Researcher: Which surface does the binder cover on this target, an endonuclease/exonuclease/phosphatase family protein from Flavobacteriales?

Target: MKLATLNINWANKSKSKNHCLKIEKFLNAQDFHFLILTEAINLDLPNFPFKYLSEQIPENIRYENLNYPEYLKGEKAYRTIIYSKFPSVKKHHVIDGKTSLAQEFETEIGNIIIYTTIIGT

Starting binder: MRRRRRSISAVHVAWIDKNGRVKTLILLQPRPDDDDDIDPDNISWVDLDELPRARAPPRRVRFRS

Computed backbone of the complex, before any changes:
Amino acid sequence: MKLATLNINWANKSKSKNHCLKIEKFLNAQDFHFLILTEAINLDLPNFPFKYLSEQIPENIRYENLNYPEYLKGEKAYRTIIYSKFPSVKKHHVIDGKTSLAQEFETEIGNIIIYTTIIGT
Amino acid sequence: MRRRRRSISAVHVAWIDKNGRVKTLILLQPRPDDDDDIDPDNISWVDLDELPRARAPPRRVRFRS
């Protein structure tokens, strides 16, 4: 059972509109049970029936403060997203919901807590 | 010119072992450069089946006369 994380840096490759599709295609070809994206937009990942999002980043800070690509205008942005093959059994409290997310899962190896955060934003 | 801060993703995985102790591991992922492709080799992952868990040691039975 595999857990993965990738910082996708707002799907930026010199602000290329094709880069988001490349990331999505790559991730959809993988066989992970948990996938944590950071500096992310919400991707279409049909292999993961469950998705848990940090608080959405306000639009007024995206383009100037985060170098969010203009070709993604209208897409929602999140500092972190948990994609999972398993439903969460408990949402744990976090101090800053804009940068952090904590979810508990029942797994074949017992209960795990995934706490994901981004530092130095 | 925009200022670029380094950011690091930290994913903590926590579980409770057989002795009721909290165990953790951490995956770190730095932000890729704006010009970099998302390389499959840059993904950080762990096999959860290989997580260290407290287990009772095997019983050693000694039989002498």

Modeller: It covers two exposed strand edges and a neighbouring helix and loops. The binder's first strand pairs with the target's I113 to I119, and its third with the target's M1 to T5. A long binder loop runs past the target's N9, S14 and helical I23. All structures and outcomes here are computed, not measured, with shifts in binding read from how a structure predictor rates each variant's interface.

Researcher: What does the first trial, L48→D in the binder, do?

Modeller: It ranks lower than the starting design, our incumbent. Leucine lies against the target's M1, L3 and F34 and makes a backbone hydrogen bond with M1. Aspartate only grazes M1, so charge seems ill suited to this greasy patch.

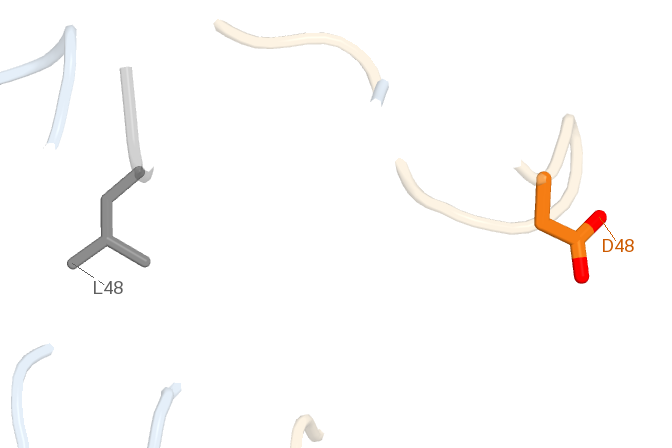
L48→D with the old binder overlaid on the new pose, in the scheme of gray for old side chains, orange for new and blue for target residues, none of which is near enough to draw here. The close-ups each come from a single predicted structure, whose polar contacts are dashed; some don't hold up in repeat predictions, and the text doesn't count them.

Researcher: And I43→D?

Modeller: That change is predicted to weaken binding. Isoleucine nestles among the target's A4, L6 and F32, whereas aspartate finds no lasting partner. Losing that hydrophobic anchor may also explain why the binder's long loop sheds several contacts.

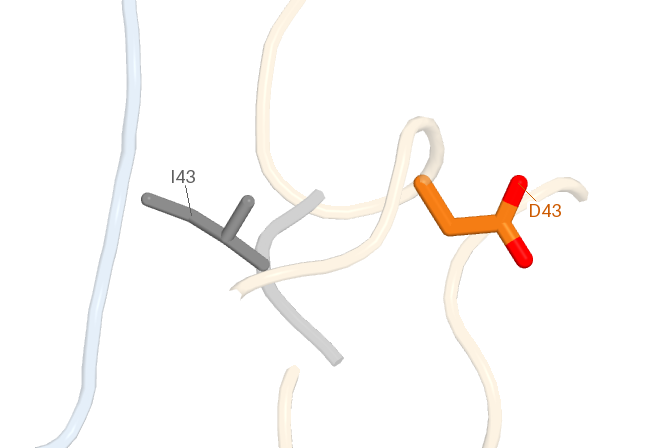
I43→D with the old binder overlaid on the new pose and no target residue near enough to draw.

Researcher: How does L27→K fare?

Modeller: It is inferior by the score. Leucine, on the binder's second strand, rests on the target's T5, which lysine hardly reaches. A compact nonpolar side chain probably covers that threonine better.

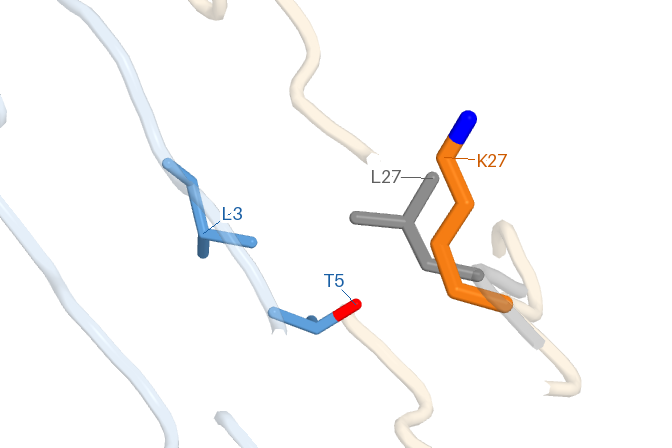
L27→K beside the target's L3 and T5.

Researcher: What about A10→P + D33→E + D34→Q?

Modeller: The combination is predicted to be deleterious. Proline keeps a backbone bond to the target's T117 and adds packing, but neither new loop residue holds a contact. The binder's D34 had hydrogen-bonded to the target's N9, S14 and N67, a plausible loss, though no change is isolated.

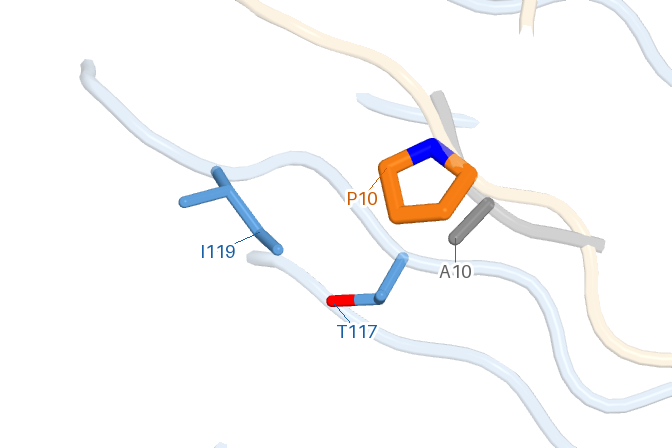
A10→P with the target's T117 and I119.

Researcher: And I16→V + D35→N + I38→F?

Modeller: This ranks higher and becomes the incumbent. Phenylalanine keeps isoleucine's contacts with the target's L6, H19 and I23, reaches F26 too, and adds a backbone hydrogen bond to H19. Position 16 stays marginal, and 35 loses its bond to the target's S14. Fuller packing against the helix is an attractive explanation, but the three changes share the credit.

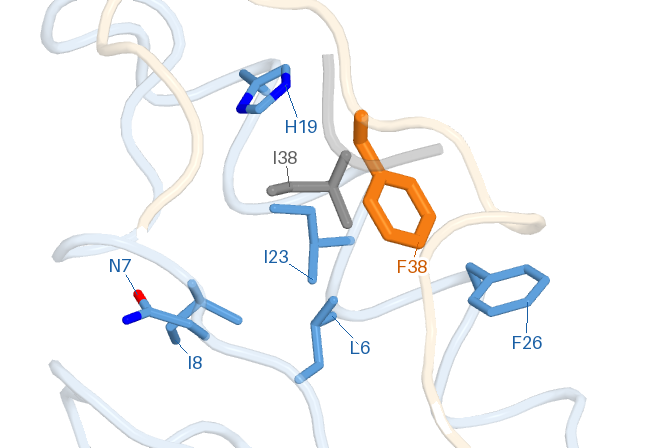
I38→F among the target's L6, N7, I8, H19, I23 and F26.

Researcher: What happens with D34→E?

Modeller: It is predicted to be neutral, so the incumbent stays. Glutamate loses the hydrogen bond to the target's N9 but retains those to N67 and the K13 and S14 backbone, which apparently suffices.

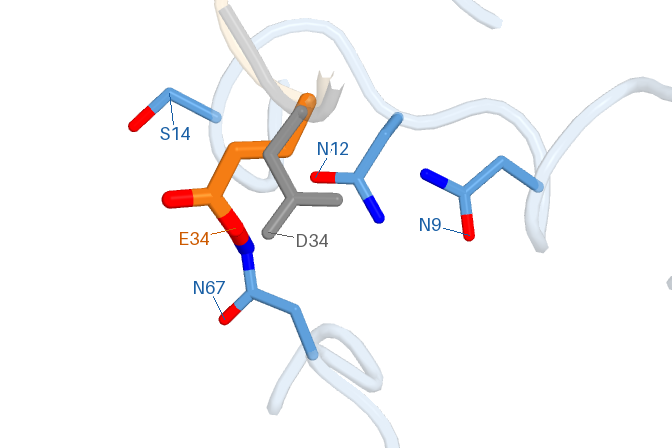
D34→E with the target's N9, N12, S14 and N67.

Researcher: And F38→L?

Modeller: The prediction is a destabilized complex. Leucine touches the target's K22, I23 and F26 but lets go of L6 and H19. This single change suggests that the ring spans the hollow beside the helix better.

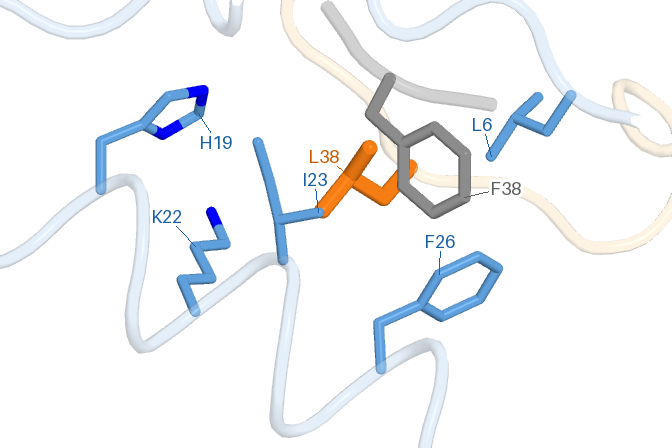
F38→L near the target's L6, H19, K22, I23 and F26.

Researcher: How about D33→E + D34→Y + I43→L?

Modeller: That variant ranks lower. Tyrosine touches the target's N12 and N67 but abandons the bonds to N9, K13, S14 and N67. Leucine trades the target's L6 for F26, while position 33 stays peripheral. Either the thinner polar network or the shifted packing could be responsible.

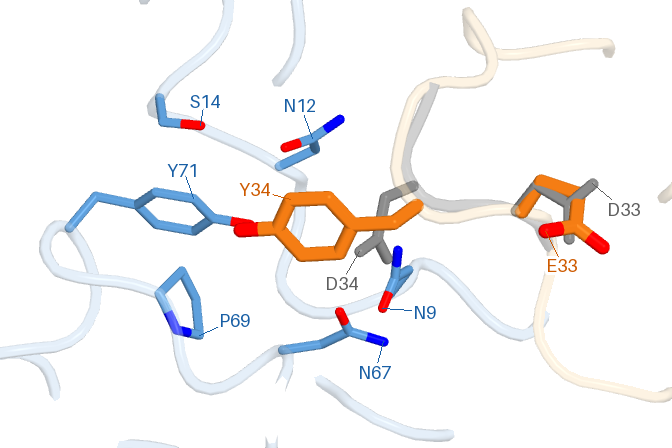
D34→Y + D33→E near the target's N9, N12, S14 and N67.

Researcher: What does V13→E do?

Modeller: It is predicted to weaken binding greatly. Valine points from the first strand onto the target's L3. Glutamate loses that contact, and farther along the strand the binder's I8 unpairs from the target's I119. A charge in this nonpolar seam probably unsettles the strand.

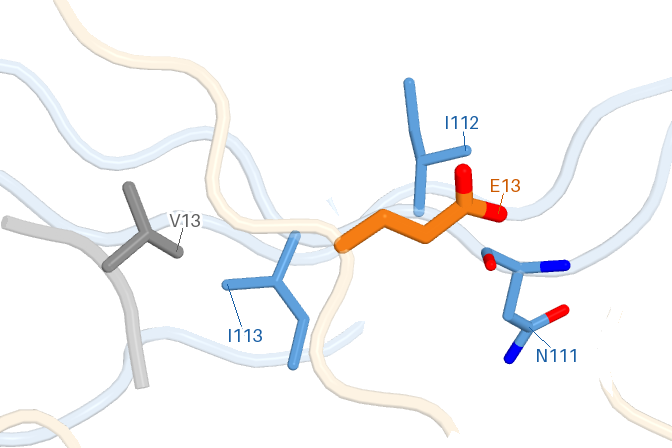
V13→E by the target's N111, I112 and I113, with the old binder overlaid on the new pose.

Researcher: And A10→L + F38→M + D47→G?

Modeller: The set is inferior by the score. Leucine gains packing on the target's Y115, T117 and I119, but methionine loses L6 and H19, and glycine drops a bond to M1. The loss at 38 echoes F38→L, making it a reasonable suspect.

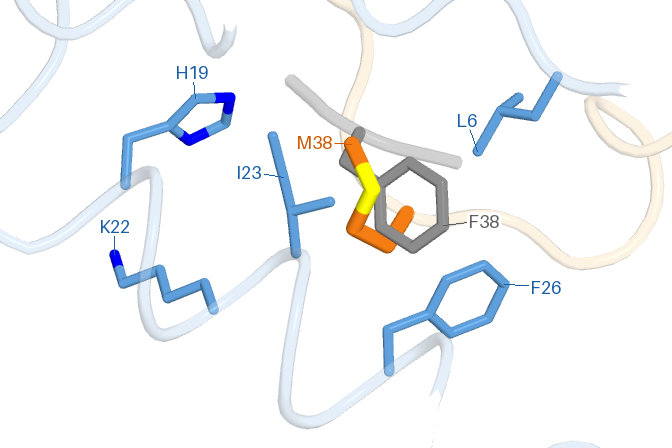
F38→M near the target's L6, H19, K22, I23 and F26.

Researcher: What comes of R6→N + R31→E + L48→Y?

Modeller: They rank far lower. Arginine 31 forms a salt bridge with the target's E39, and glutamate puts like charges together instead, a likely cost. Tyrosine also exchanges the target's L3 for M1 and I109. Asparagine's new backbone bond to the target's T121 does not compensate.

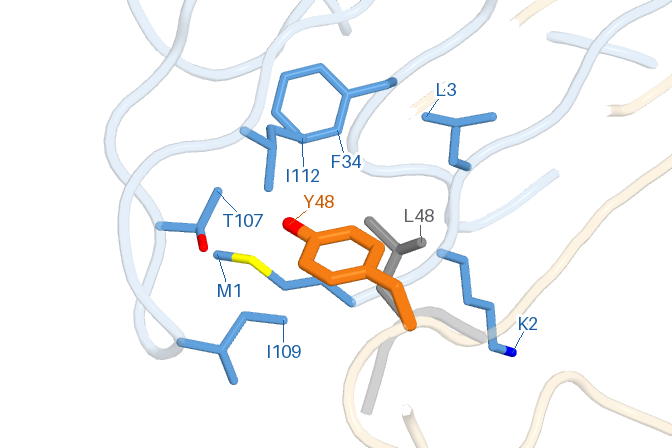
L48→Y among target residues including M1, L3, F34 and I109.

Researcher: And S9→P + A10→L + V46→I?

Modeller: Together they are predicted to destabilize the complex severely. Proline forfeits serine's hydrogen bonds to the target's N7 and T38, while positions 10 and 46 stay paired with the target's T117 and L3. Proline's rigid ring may distort the strand, but its share is uncertain.

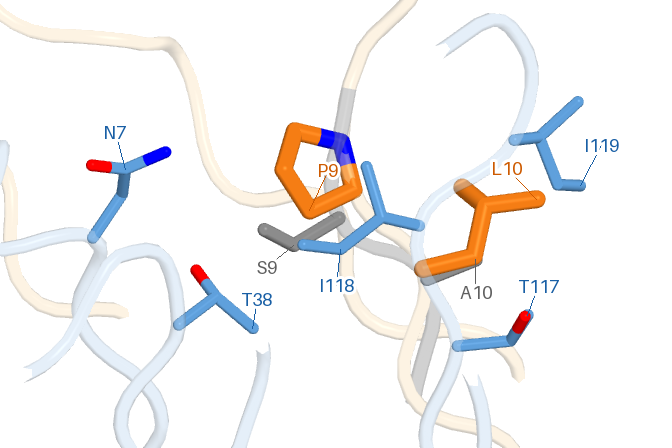
S9→P + A10→L with the target's N7, T38, T117, I118 and I119.

Researcher: What about R6→N + A10→L + W15→R?

Modeller: The ranking is about level, and the incumbent remains. Leucine again spreads over the target's Y115, T117 and I119. Arginine keeps tryptophan's contact with the target's I112 and bonds to the I109 backbone, while position 6 remains marginal. Lost bonds to the target's M1 may offset these gains. Leucine at 10 thus appears tolerable in this company.

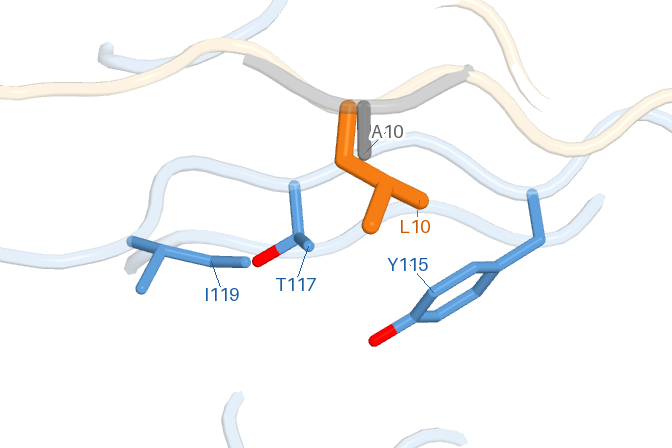
A10→L against the target's Y115, T117 and I119.

Researcher: How does S9→G fare?

Modeller: It is predicted to strengthen binding and becomes the incumbent. Glycine gives up serine's bonds to the target's N7 and T38, so its own contacts do not explain the gain. The binder's Q29 acquires another backbone bond with N7, perhaps because the extra room or flexibility lets it settle.

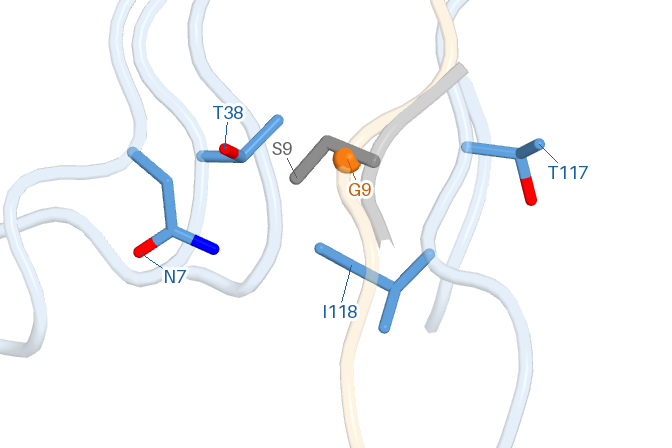
S9→G near the target's N7, T38, T117 and I118.

Researcher: And H12→K + R31→K + L48→D?

Modeller: That is predicted to be strongly deleterious. The lysines preserve the pairing with the target's Y115 and the salt bridge to E39, respectively. Aspartate again leaves the target's M1, L3 and F34 patch. It ranks lower on its own in the first trial, so it probably contributes here.

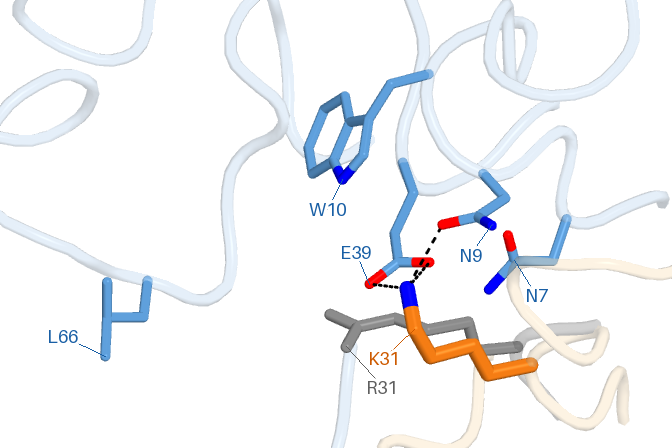
R31→K with target residues including N7, N9 and E39.

Researcher: What of A10→L + D33→L + V46→I?

Modeller: This is far inferior by the score. Positions 10 and 46 keep their strand pairing. Formerly peripheral position 33 now packs on the target's I8 and I23 and bonds to N7, while the binder's Q29 loses its N7 bonds, suggesting a rearranged loop. However, A10→L + V46→I appears in both this and another steep drop, so the cause is unresolved.

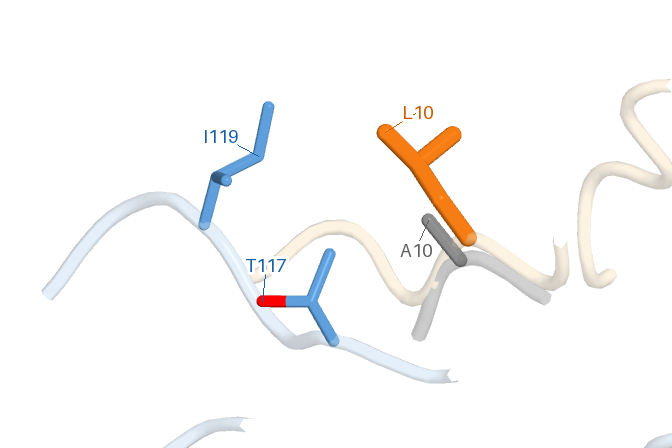
A10→L beside the target's T117 and I119.

Researcher: And D33→S + P40→V + D47→S?

Modeller: These rank much lower. Valine still touches the target's F26, and the serines replace residues with little contact, so local packing explains little. The binder's Q29, P32 and D34 lose bonds to the target's N7 or N9, hinting that proline or an aspartate helps shape the loop.

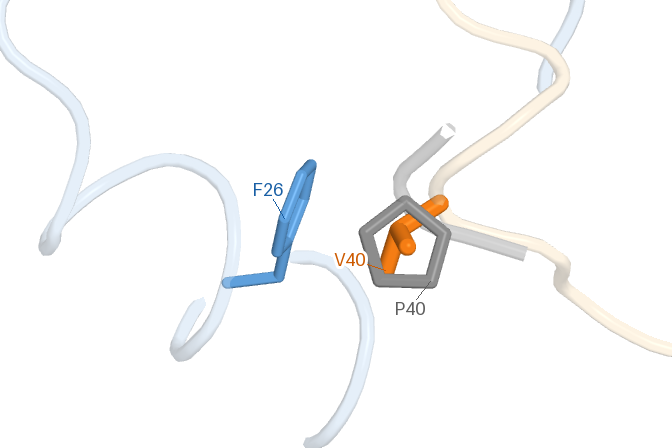
P40→V next to the target's F26.

Researcher: Which design is best overall?

Modeller: The incumbent carrying S9→G + I16→V + D35→N + I38→F. It ranks far above the start, with a confidently predicted interface.

Final binder: MRRRRRSIGAVHVAWVDKNGRVKTLILLQPRPDDNDDFDPDNISWVDLDELPRARAPPRRVRFRS

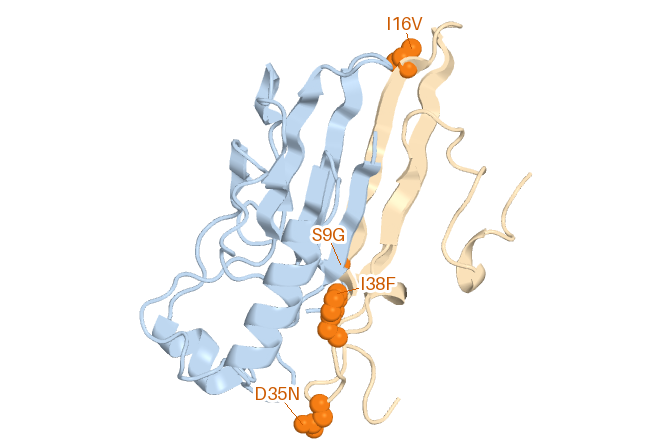
The final complex, with the target pale blue, the binder pale orange and side chains that differ from the start as orange spheres.

Researcher: So what does this target want from a binder?

Modeller: The predictions favor backbone pairing along both strand edges, through binder positions 8, 10, 12 and 14 on one side and 44, 46 and 48 on the other. They favor nonpolar side chains at binder V13, L27, I43 and L48, covering the target's L3, T5, L6 and nearby phenylalanines, and phenylalanine at 38 against the helix. Glycine is preferred to serine at 9. Less certainly, they favor a positive charge at 31 facing the target's E39, and aspartate or glutamate at 34. Avoid charges at the nonpolar anchors, above all 13, and be wary of proline in the first strand or changes that pull the long loop off the target's N7 and N9.